Engineer: Methionine marks this site, with three of them along one helix of the co-chaperone protein HscB homolog from Pasteurella multocida.

The target sequence is: MNPFNIFDLPVDFHVDQATLSARYLALQKSLHPDNFTTHSAQEQRLAMQRSAEVNDALQILKDPILRAETIIAIYTGEQQNIEENSTRDMAFLMQQMQWREQLENIEAQQDSDQLVAFSADIEQTQQALLSELADALSSQQWQQAKVINDKLRFIKKLLLEVERVEEKLLDF

The starting minibinder, 80 residues long, is: PSFDEQKAELYRALEAGDQAKLDEYRRTLTFRQAYALFRPLFEEFMAEMAAGSGGERERTERGYENLRELMYRFLFDYER

Predicted complex (target, then binder):
């Protein structure tokens, strides 16, 4: 399934979010069950399947990690295995473990100011990696793009843990 | 066992490629324990690779590779 074709968008890491949202709503409006009440059971089932495909395509294009995977797969013709293509950069893995220890210390000390500073540092790293990913994809450096994308997976999970700590510190 | 005993055991398992022992560590270590063990082990393998030659260097490089894989799989499984 090519989610760019579903929304009539160019295959590009940059996606205009307003256009994506507008085309998503138009497709779902046309596939609404109320439009198929007088159709055959098969036609109703196909409309439901199509609506689910449109939902899945939206989720892929909204997530820069899944979007990049899809772009790489379209141009290389290969299905990516996360374990096979994942980073083995030891320095990055050690940095991930150090960041997790820092977050644990911030949580234990209930230090909201350090949490804000920590989150900002991680988000800055995320933005730098997203910029590098866009450059690698535009230059068709597929292996480099896979490595950067894998680093982004770890960063995304770290930011989810930051959100968990933020909610814990604000919850009285 | 003591921290030093765990570290020495894990170092030997990494050099030997003892996957059963490595899988046991991956499944049983807490995140805090894993970080405490992996950081000094990384430094030890780096130092030994810089100092070693011939067969010793090759064995130490294999141990380093196995540590990298253990860390990756630990983080990958932990975050799934």
């Amino acid at each position: 399934m090519n989610p760019f074709n579903i929304f009539d968008l160019p295959v590009d890491f940059h996606v205009d979010q307003a256009t994506l949202s507008a085309r998503y709503l138009a497709l779902q409006k046309s596939l609404h069950p109320d439009n198929f009440t007088t159709h055959s059971a098969q036609e109703q089932r196909l409309a439901m399947q199509r609506s689910a495909e449109v939902n899945d395509a939206l989720q892929i294009l909204k997530d820069p990690i899944l979007r990049a995977e899809t772009i790489i797969a379209i141009y290389t013709g290969e299905q990516q295995n996360i374990e096979e293509n994942s980073t083995r950069d030891m320095a990055f893995l050690m940095q991930q473990m150090q960041w997790r220890e820092q977050l644990e210390n911030i949580e234990a000390q209930q230090d909201s100011d350090q949490l804000v500073a920590f989150s900002a540092d991680i988000e800055q790293t995320q933005q730098a990696l997203l910029s590098e990913l866009a450059d690698a994809l535009s230059s068709q450096q597929w292996q480099q793009a896979k490595v950067i994308n894998d680093k982004l997976r770890f960063i995304k999970k770290l930011l989810l843990e930051v959100e968990r700590v933020e909610e814990k510190l604000l919850d009285f | 066992p003591s921290f030093d005993e765990q570290k020495a055991e894990l170092y030997r398992a990494l050099e030997a490629g003892d996957q059963a022992k490595l899988d046991e560590y991956r499944r049983t270590l807490t995140f805090r324990q894993a970080y405490a063990l992996f950081r000094p082990l990384f430094e030890e393998f780096m130092a030994e690779m810089a100092a070693g030659s011939g067969g010793e260097r090759e064995r130490t490089e294999r141990g380093y590779e196995n540590l990298r894989e253990l860390m990756y799989r630990f983080l990958f499984d932990y975050e799934r």

How do they meet?

Analyst: Every structure here is predicted, and every change in binding is computed rather than measured. The binder's third and fourth helices cover target M90, M94 and M97, mostly with nonpolar side chains, while the fourth also reaches target L93 and F154. Charged target residues, including R88, R100 and E104, border this patch. In what follows, numbers up to 80 refer to the binder and higher ones to the target.

Engineer: What happens with A34Y in the third helix and R68I in the fourth?

Analyst: Predicted binding is far weaker, and the start remains the parent, the design on which substitutions are made. There, A34 grazes target M97, and R68 lies against R88 and M90. The variant has no reliable placement on the target, so its contacts cannot show which substitution is responsible.

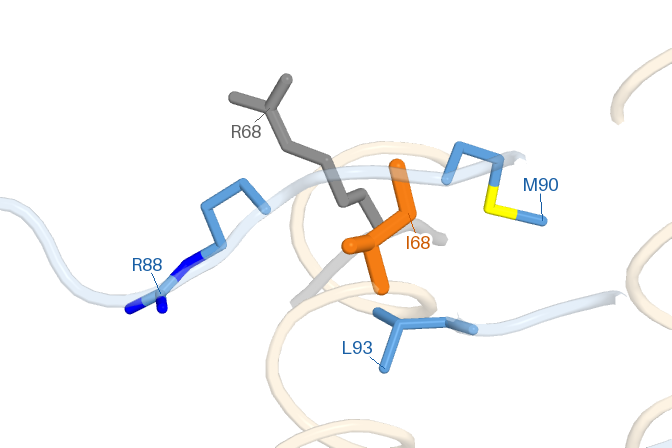
R68I is shown with the old side chain gray, the new one orange, and target R88, M90 and L93 blue. Each close-up shows one of several predicted models, with close polar atoms joined by dashes; the text goes by what most predictions agree on, which may be fewer bonds.

Engineer: What about E69R, a charge reversal in the fourth helix?

Analyst: It strengthens predicted binding, and this design becomes the parent. E69 forms a salt bridge with target R88, whereas R69 has no lasting partner. Elsewhere, R32 loses its bridge to E104, but Y35 gains contact with M94, F74 with M97 and L75 with Q96. The binder may settle better over the methionines, though the local contacts alone don't explain the gain.

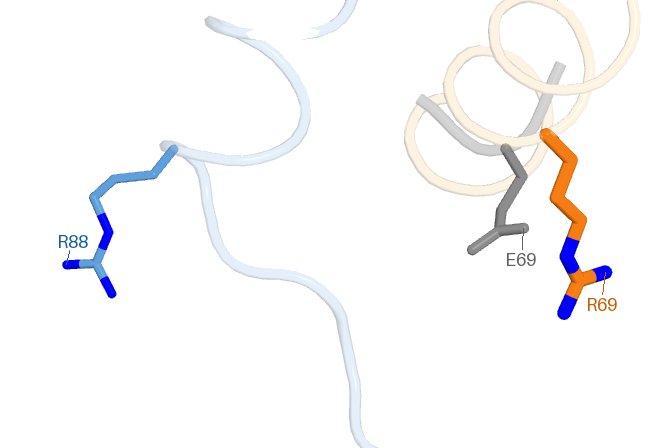
E69R appears beside target R88.

Engineer: And R32Y with F42M, both in the third helix?

Analyst: Predicted binding is about the same, so the parent stays. R32 has a salt bridge to target E101 and a hydrogen bond to N105, which tyrosine replaces with simple packing on E101. M42 keeps the phenylalanine's contact with M90 and adds M94. The effects could cancel, or both could be small.

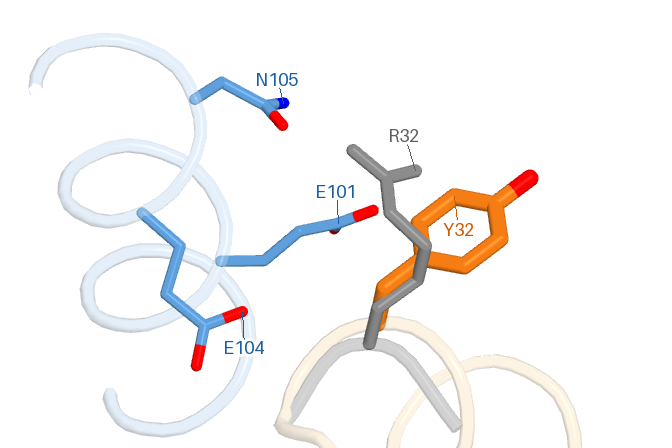
R32Y is drawn with target E101, E104 and N105.

Engineer: How does F76L fare, near the end of the fourth helix?

Analyst: It leaves predicted binding essentially unchanged and is not kept. F76 rests on target F154 and K157, with a backbone hydrogen bond to K157, while leucine meets I82 instead. Meanwhile M71 gains M97, and R32 bridges to E104. The interface seems able to adjust to a smaller nonpolar residue here.

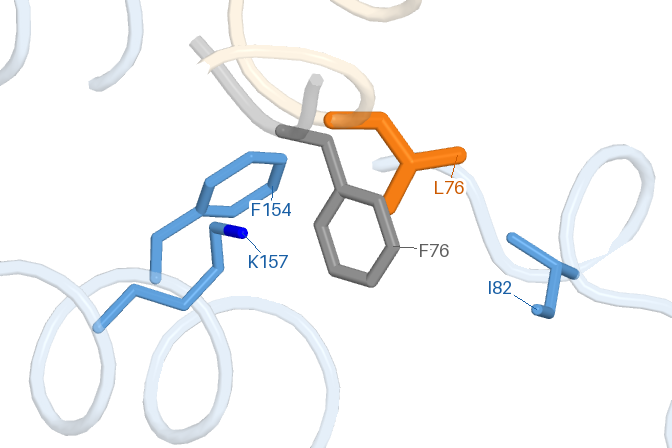
F76L is shown among target I82, F154 and K157.

Engineer: What does Y72I do, one turn back along that helix?

Analyst: Predicted binding gets stronger, making this the new parent. Y72 touches only target F154 in the preceding parent, while I72 touches both F154 and L93. A compact, branched hydrocarbon plausibly fits against these two nonpolar residues better than a long ring tipped with a hydroxyl.

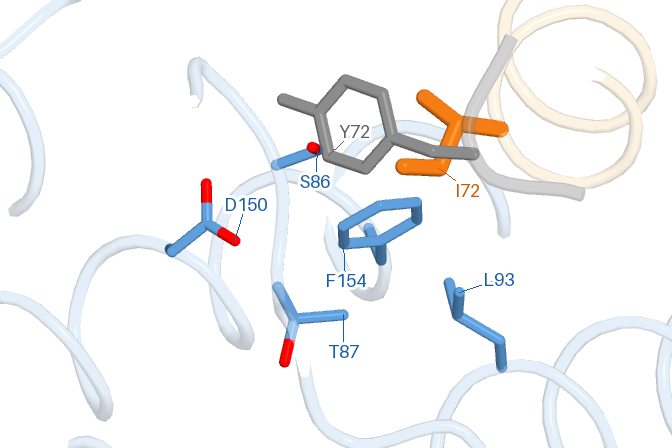
Y72I appears with target S86, T87, L93, D150 and F154.

Engineer: Suppose R68L comes with Y78W, in the binder's tail.

Analyst: Predicted binding is weaker, and neither is kept. Leucine retains the contact with target M90 and removes a positive charge near R88. W78 reaches I82, where tyrosine has no stable contact. Both look helpful, so they don't explain the result. The cost may lie elsewhere, as Y35 loses M97 and L67 loses M90.

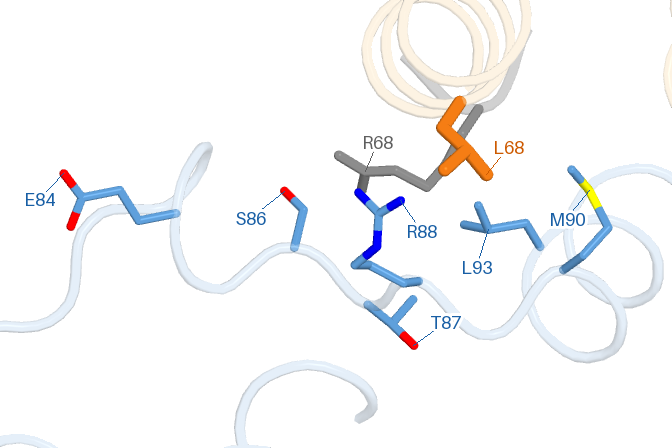
R68L is drawn with target E84, S86, T87, R88, M90 and L93.

Engineer: What about two tyrosines at the start of the third helix, F31Y and R32Y?

Analyst: That design has far weaker predicted binding, so the parent stands. F31 lies against target M97, R100 and E104. Y31 gains a hydrogen bond to R100 but loses M97 and a backbone hydrogen bond to E104. Y32 trades the arginine's hydrogen bonds to E104 and N105 for contact with E101. Y35 also leaves M97, and R39 leaves M94, suggesting that the helix sits less well on the methionines.

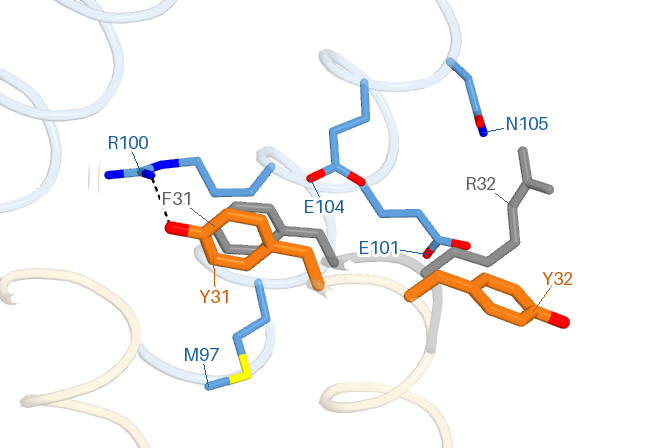
F31Y and R32Y are shown with target M97, R100, E101, E104 and N105.

Engineer: And I72L with F74Y, in the fourth helix?

Analyst: Predicted binding weakens sharply, and both are dropped. In the parent, I72 contacts target L93 and F154, and F74 contacts M97. The variant's bound arrangement is too uncertain to read. Altered branching at 72 or a hydroxyl beside the methionine might disturb the fit, but the two cannot be separated.

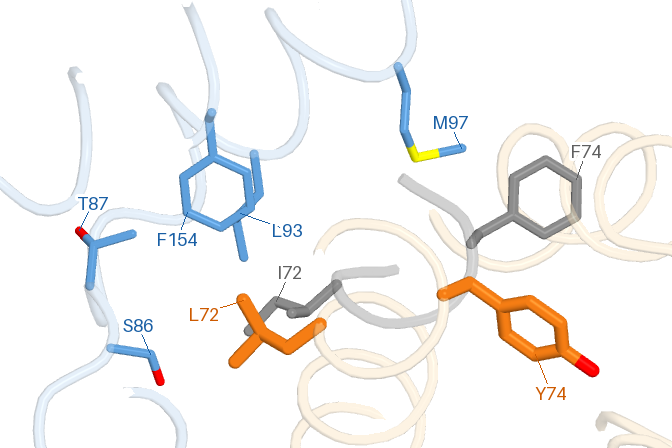
I72L and F74Y appear with target S86, T87, L93, M97 and F154.

Engineer: How about R32K, together with E65M in the fourth helix?

Analyst: Predicted binding is probably weaker, and the parent is retained. Lysine keeps the charge but only rests against target E101, without the arginine's hydrogen bonds to E104 and N105. M65 just brushes R88, where E65 has no regular partner. Y35 and R39 again lose M97 and M94, respectively. Positive charge alone may not replace arginine at 32.

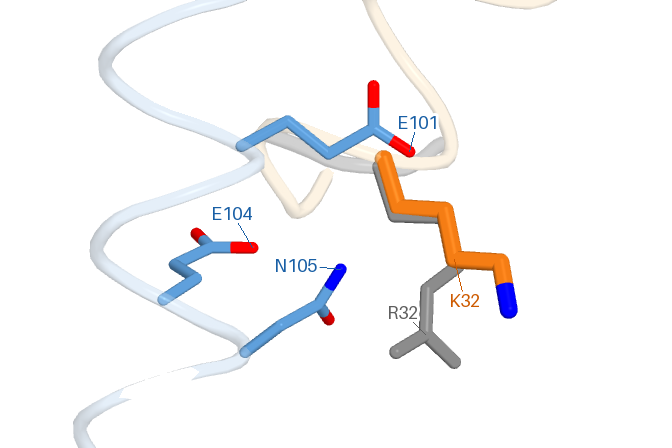
R32K is shown beside target E101, E104 and N105.

Engineer: What comes of F42V with Y78R?

Analyst: The pair gives stronger predicted binding, and both carry forward. F42 contacts only target M90, while the smaller valine contacts M90 and M94, and nearby F38 gains M94 too. Neither residue at 78 holds a steady contact. Less bulk at 42 may let the helix fit closer, although a contribution from R78 cannot be excluded.

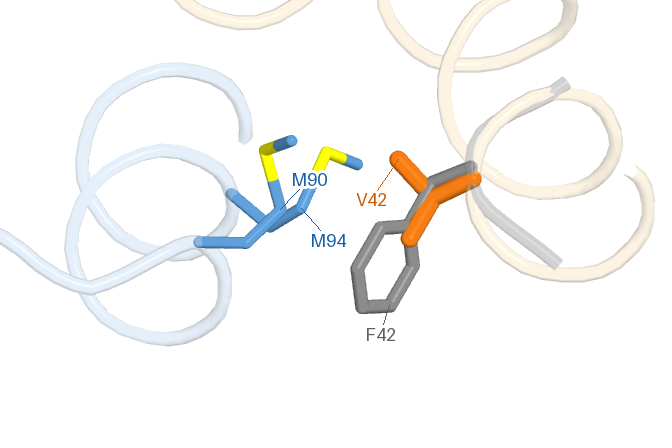
F42V is drawn with target M90 and M94.

Engineer: And F31E with R80E, at the binder's C-terminus?

Analyst: Predicted binding weakens, so the parent stays. E31 still reaches target R100 and E104 but lacks the ring's contact with M97, and F38 loses M94. Position 80 has no stable contact either way. A carboxylate is likely a poor cover for methionine, especially near the acidic E101 and E104.

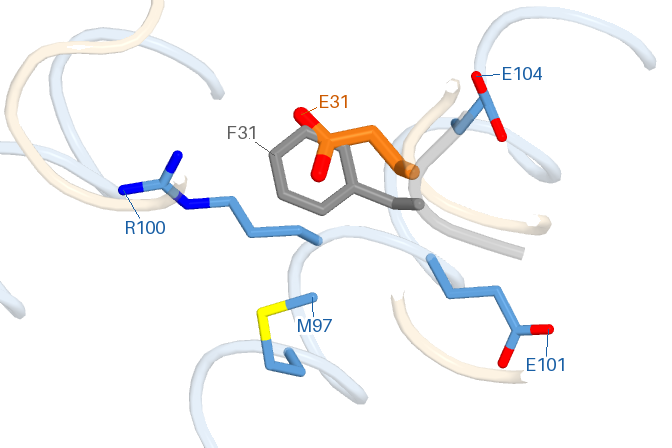
F31E appears with target M97, R100, E101 and E104.

Engineer: What does Y35L do in the third helix?

Analyst: Predicted binding holds about level, and the parent keeps its tyrosine. Leucine preserves the contacts with target M94, M97 and Q98 and adds E101. That suggests nonpolar coverage matters more here than the ring or its hydroxyl.

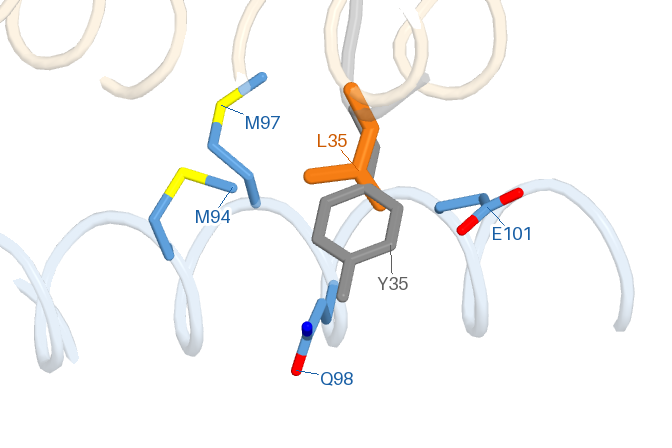
Y35L is shown with target M94, M97, Q98 and E101.

Engineer: What about a larger ring, F76W?

Analyst: There is little change in predicted binding, and it is not adopted. Tryptophan touches target F154 and K157, as phenylalanine does, and extends to R153. Extra surface at this edge apparently adds little.

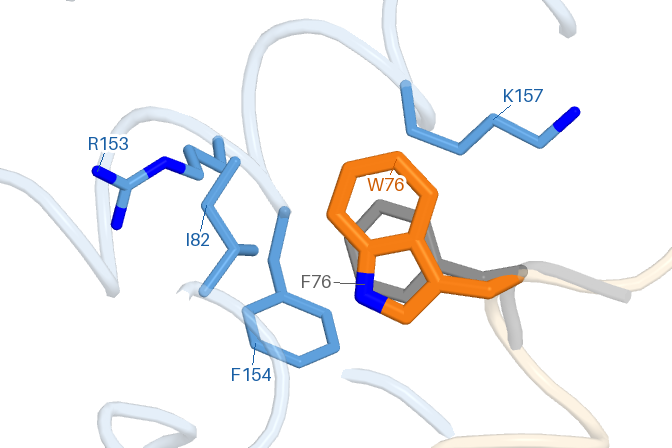
F76W is drawn with target I82, R153, F154 and K157.

Engineer: And F31L with T30S, in the loop just before it?

Analyst: Predicted binding comes out weaker, and neither carries forward. T30 skims target E104, and serine loses that touch. L31 contacts R100 and E104 but no longer M97, while Y35 loses M97 and Q98. Leucine is nonpolar, but it may lack the reach of the phenylalanine ring.

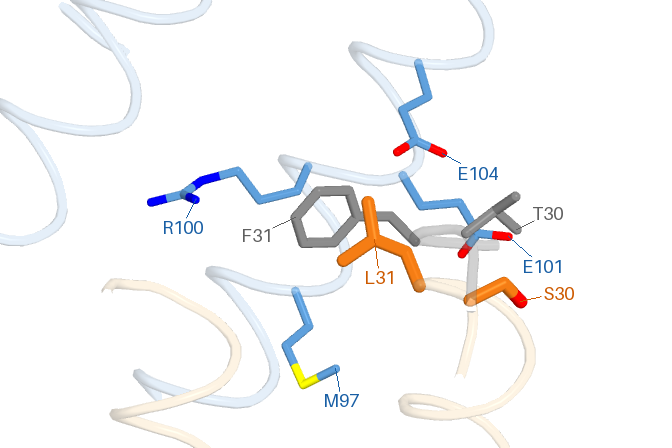
F31L and T30S appear with target M97, R100, E101 and E104.

Engineer: How does F74M do alongside F76L?

Analyst: Predicted binding is stronger, and this becomes the parent. F74 lies against target M97, whereas M74 only grazes M97 and R100. L76 keeps F154 but gives up K157. Elsewhere, F31 shifts from E101 to E104, and Y35 gains E101. These contacts don't clearly explain the gain. F76L alone is neutral, which hints at a role for M74, but that comparison uses a different parent.

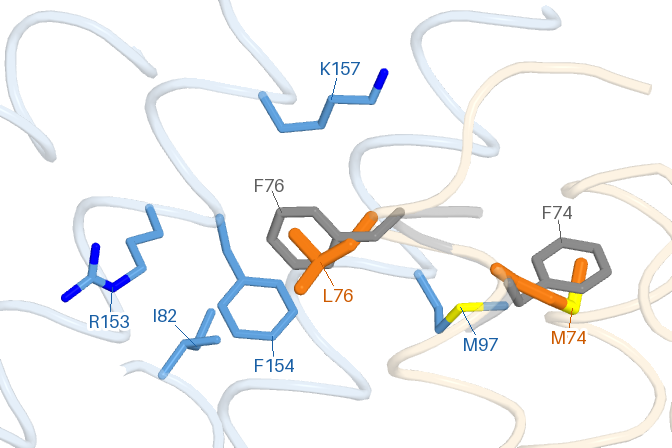
F76L and F74M are shown with target I82, M97, R153, F154 and K157.

Engineer: What about M46E in the third helix and D77Y in the tail?

Analyst: Predicted binding barely moves, so the parent stands. M46 has no consistent contact, and E46 merely brushes target M90. Position 77 swaps a glancing touch on K157 for one on I82. Both seem too peripheral to matter much.

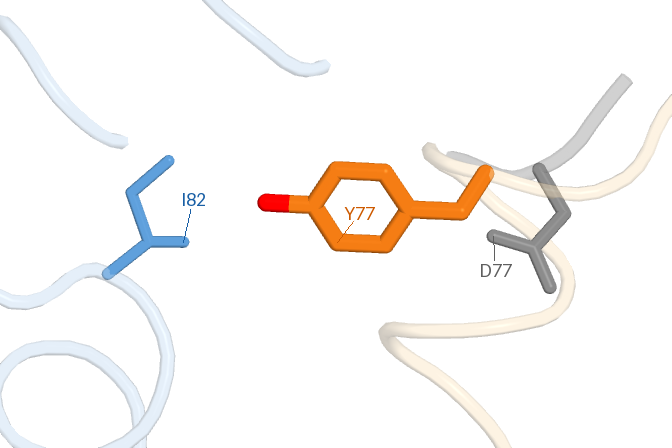
D77Y is drawn beside target I82.

Engineer: And L75F, in the fourth helix?

Analyst: It weakens predicted binding and is not kept. L75 sits among target Q96, M97, R100 and F154, with a backbone hydrogen bond to R100. Phenylalanine keeps all of these and adds L93, while R68 loses L93. The ring may crowd a space that leucine already fills, since touching more residues need not mean fitting better.

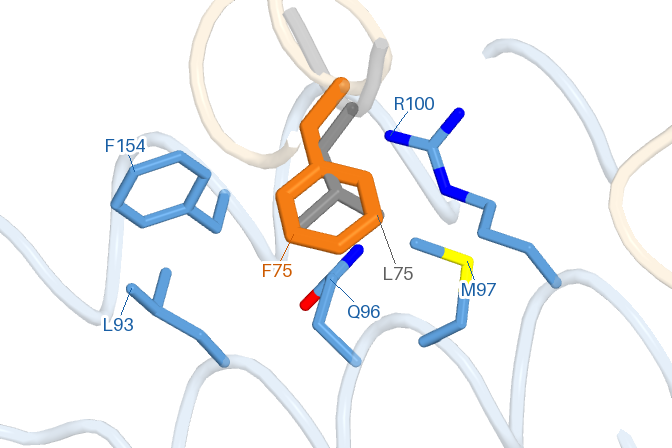
L75F appears among target L93, Q96, M97, R100 and F154.

Engineer: What does T30S do by itself?

Analyst: Predicted binding is much the same, and the parent is unchanged. Threonine and serine both just skim target E104. This points to F31L as the likelier cause of the weaker prediction for their pairing, although the parent differs.

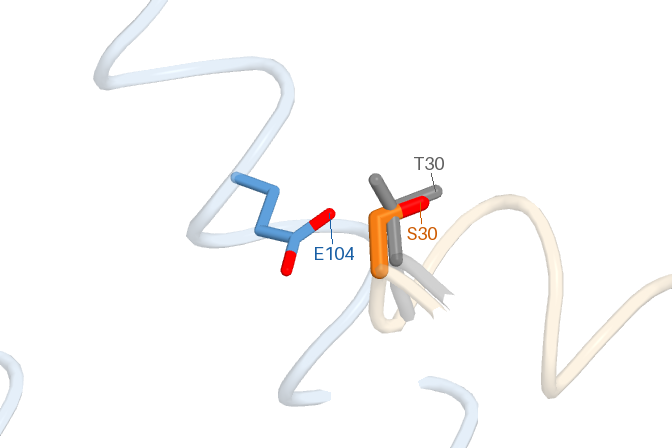
T30S is shown beside target E104.

Engineer: Which design ranks best overall?

Analyst: The one carrying F42V, E69R, Y72I, F74M, F76L and Y78R. Its predicted binding is far stronger than the start's, and its interface is modelled with confidence.

Its sequence is: PSFDEQKAELYRALEAGDQAKLDEYRRTLTFRQAYALFRPLVEEFMAEMAAGSGGERERTERGYENLRRLMIRMLLDRER

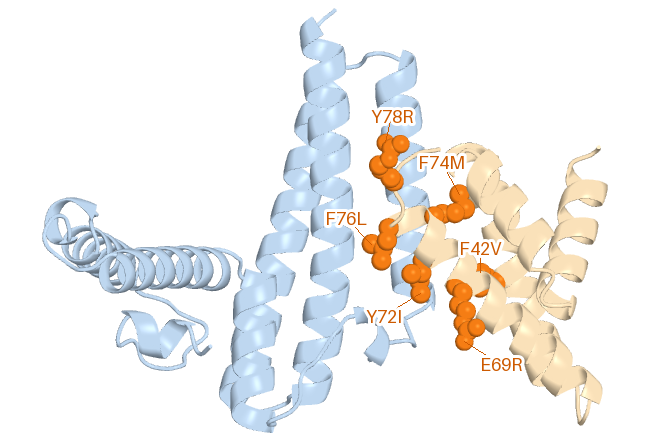
The whole final complex is shown with the target pale blue, the binder pale orange, and side chains that differ from the start as orange spheres.

Engineer: So what does this target want from a binder?

Analyst: The predictions favor a close nonpolar cover over target M90, M94 and M97, supplied by binder F31, Y35, F38, V42 and M71, with I72, L75 and L76 extending it across target F154. They favor phenylalanine at 31, where every design with a replacement loses that residue's M97 contact and ranks lower, though each has a second substitution. Arginine at 32 suits the polar rim at target E104 and N105, and both designs that remove arginine from 68 rank lower.

Moderate size appears to suit the rest: valine at 42, isoleucine at 72, methionine at 74 and leucine at 75. Position 35 accepts tyrosine or leucine, and 76 accepts nonpolar side chains of several sizes. The predictions argue against polar groups at 31, aromatic bulk at 72 or 75, and preserving an edge salt bridge, such as that from binder E69 to target R88, for its own sake.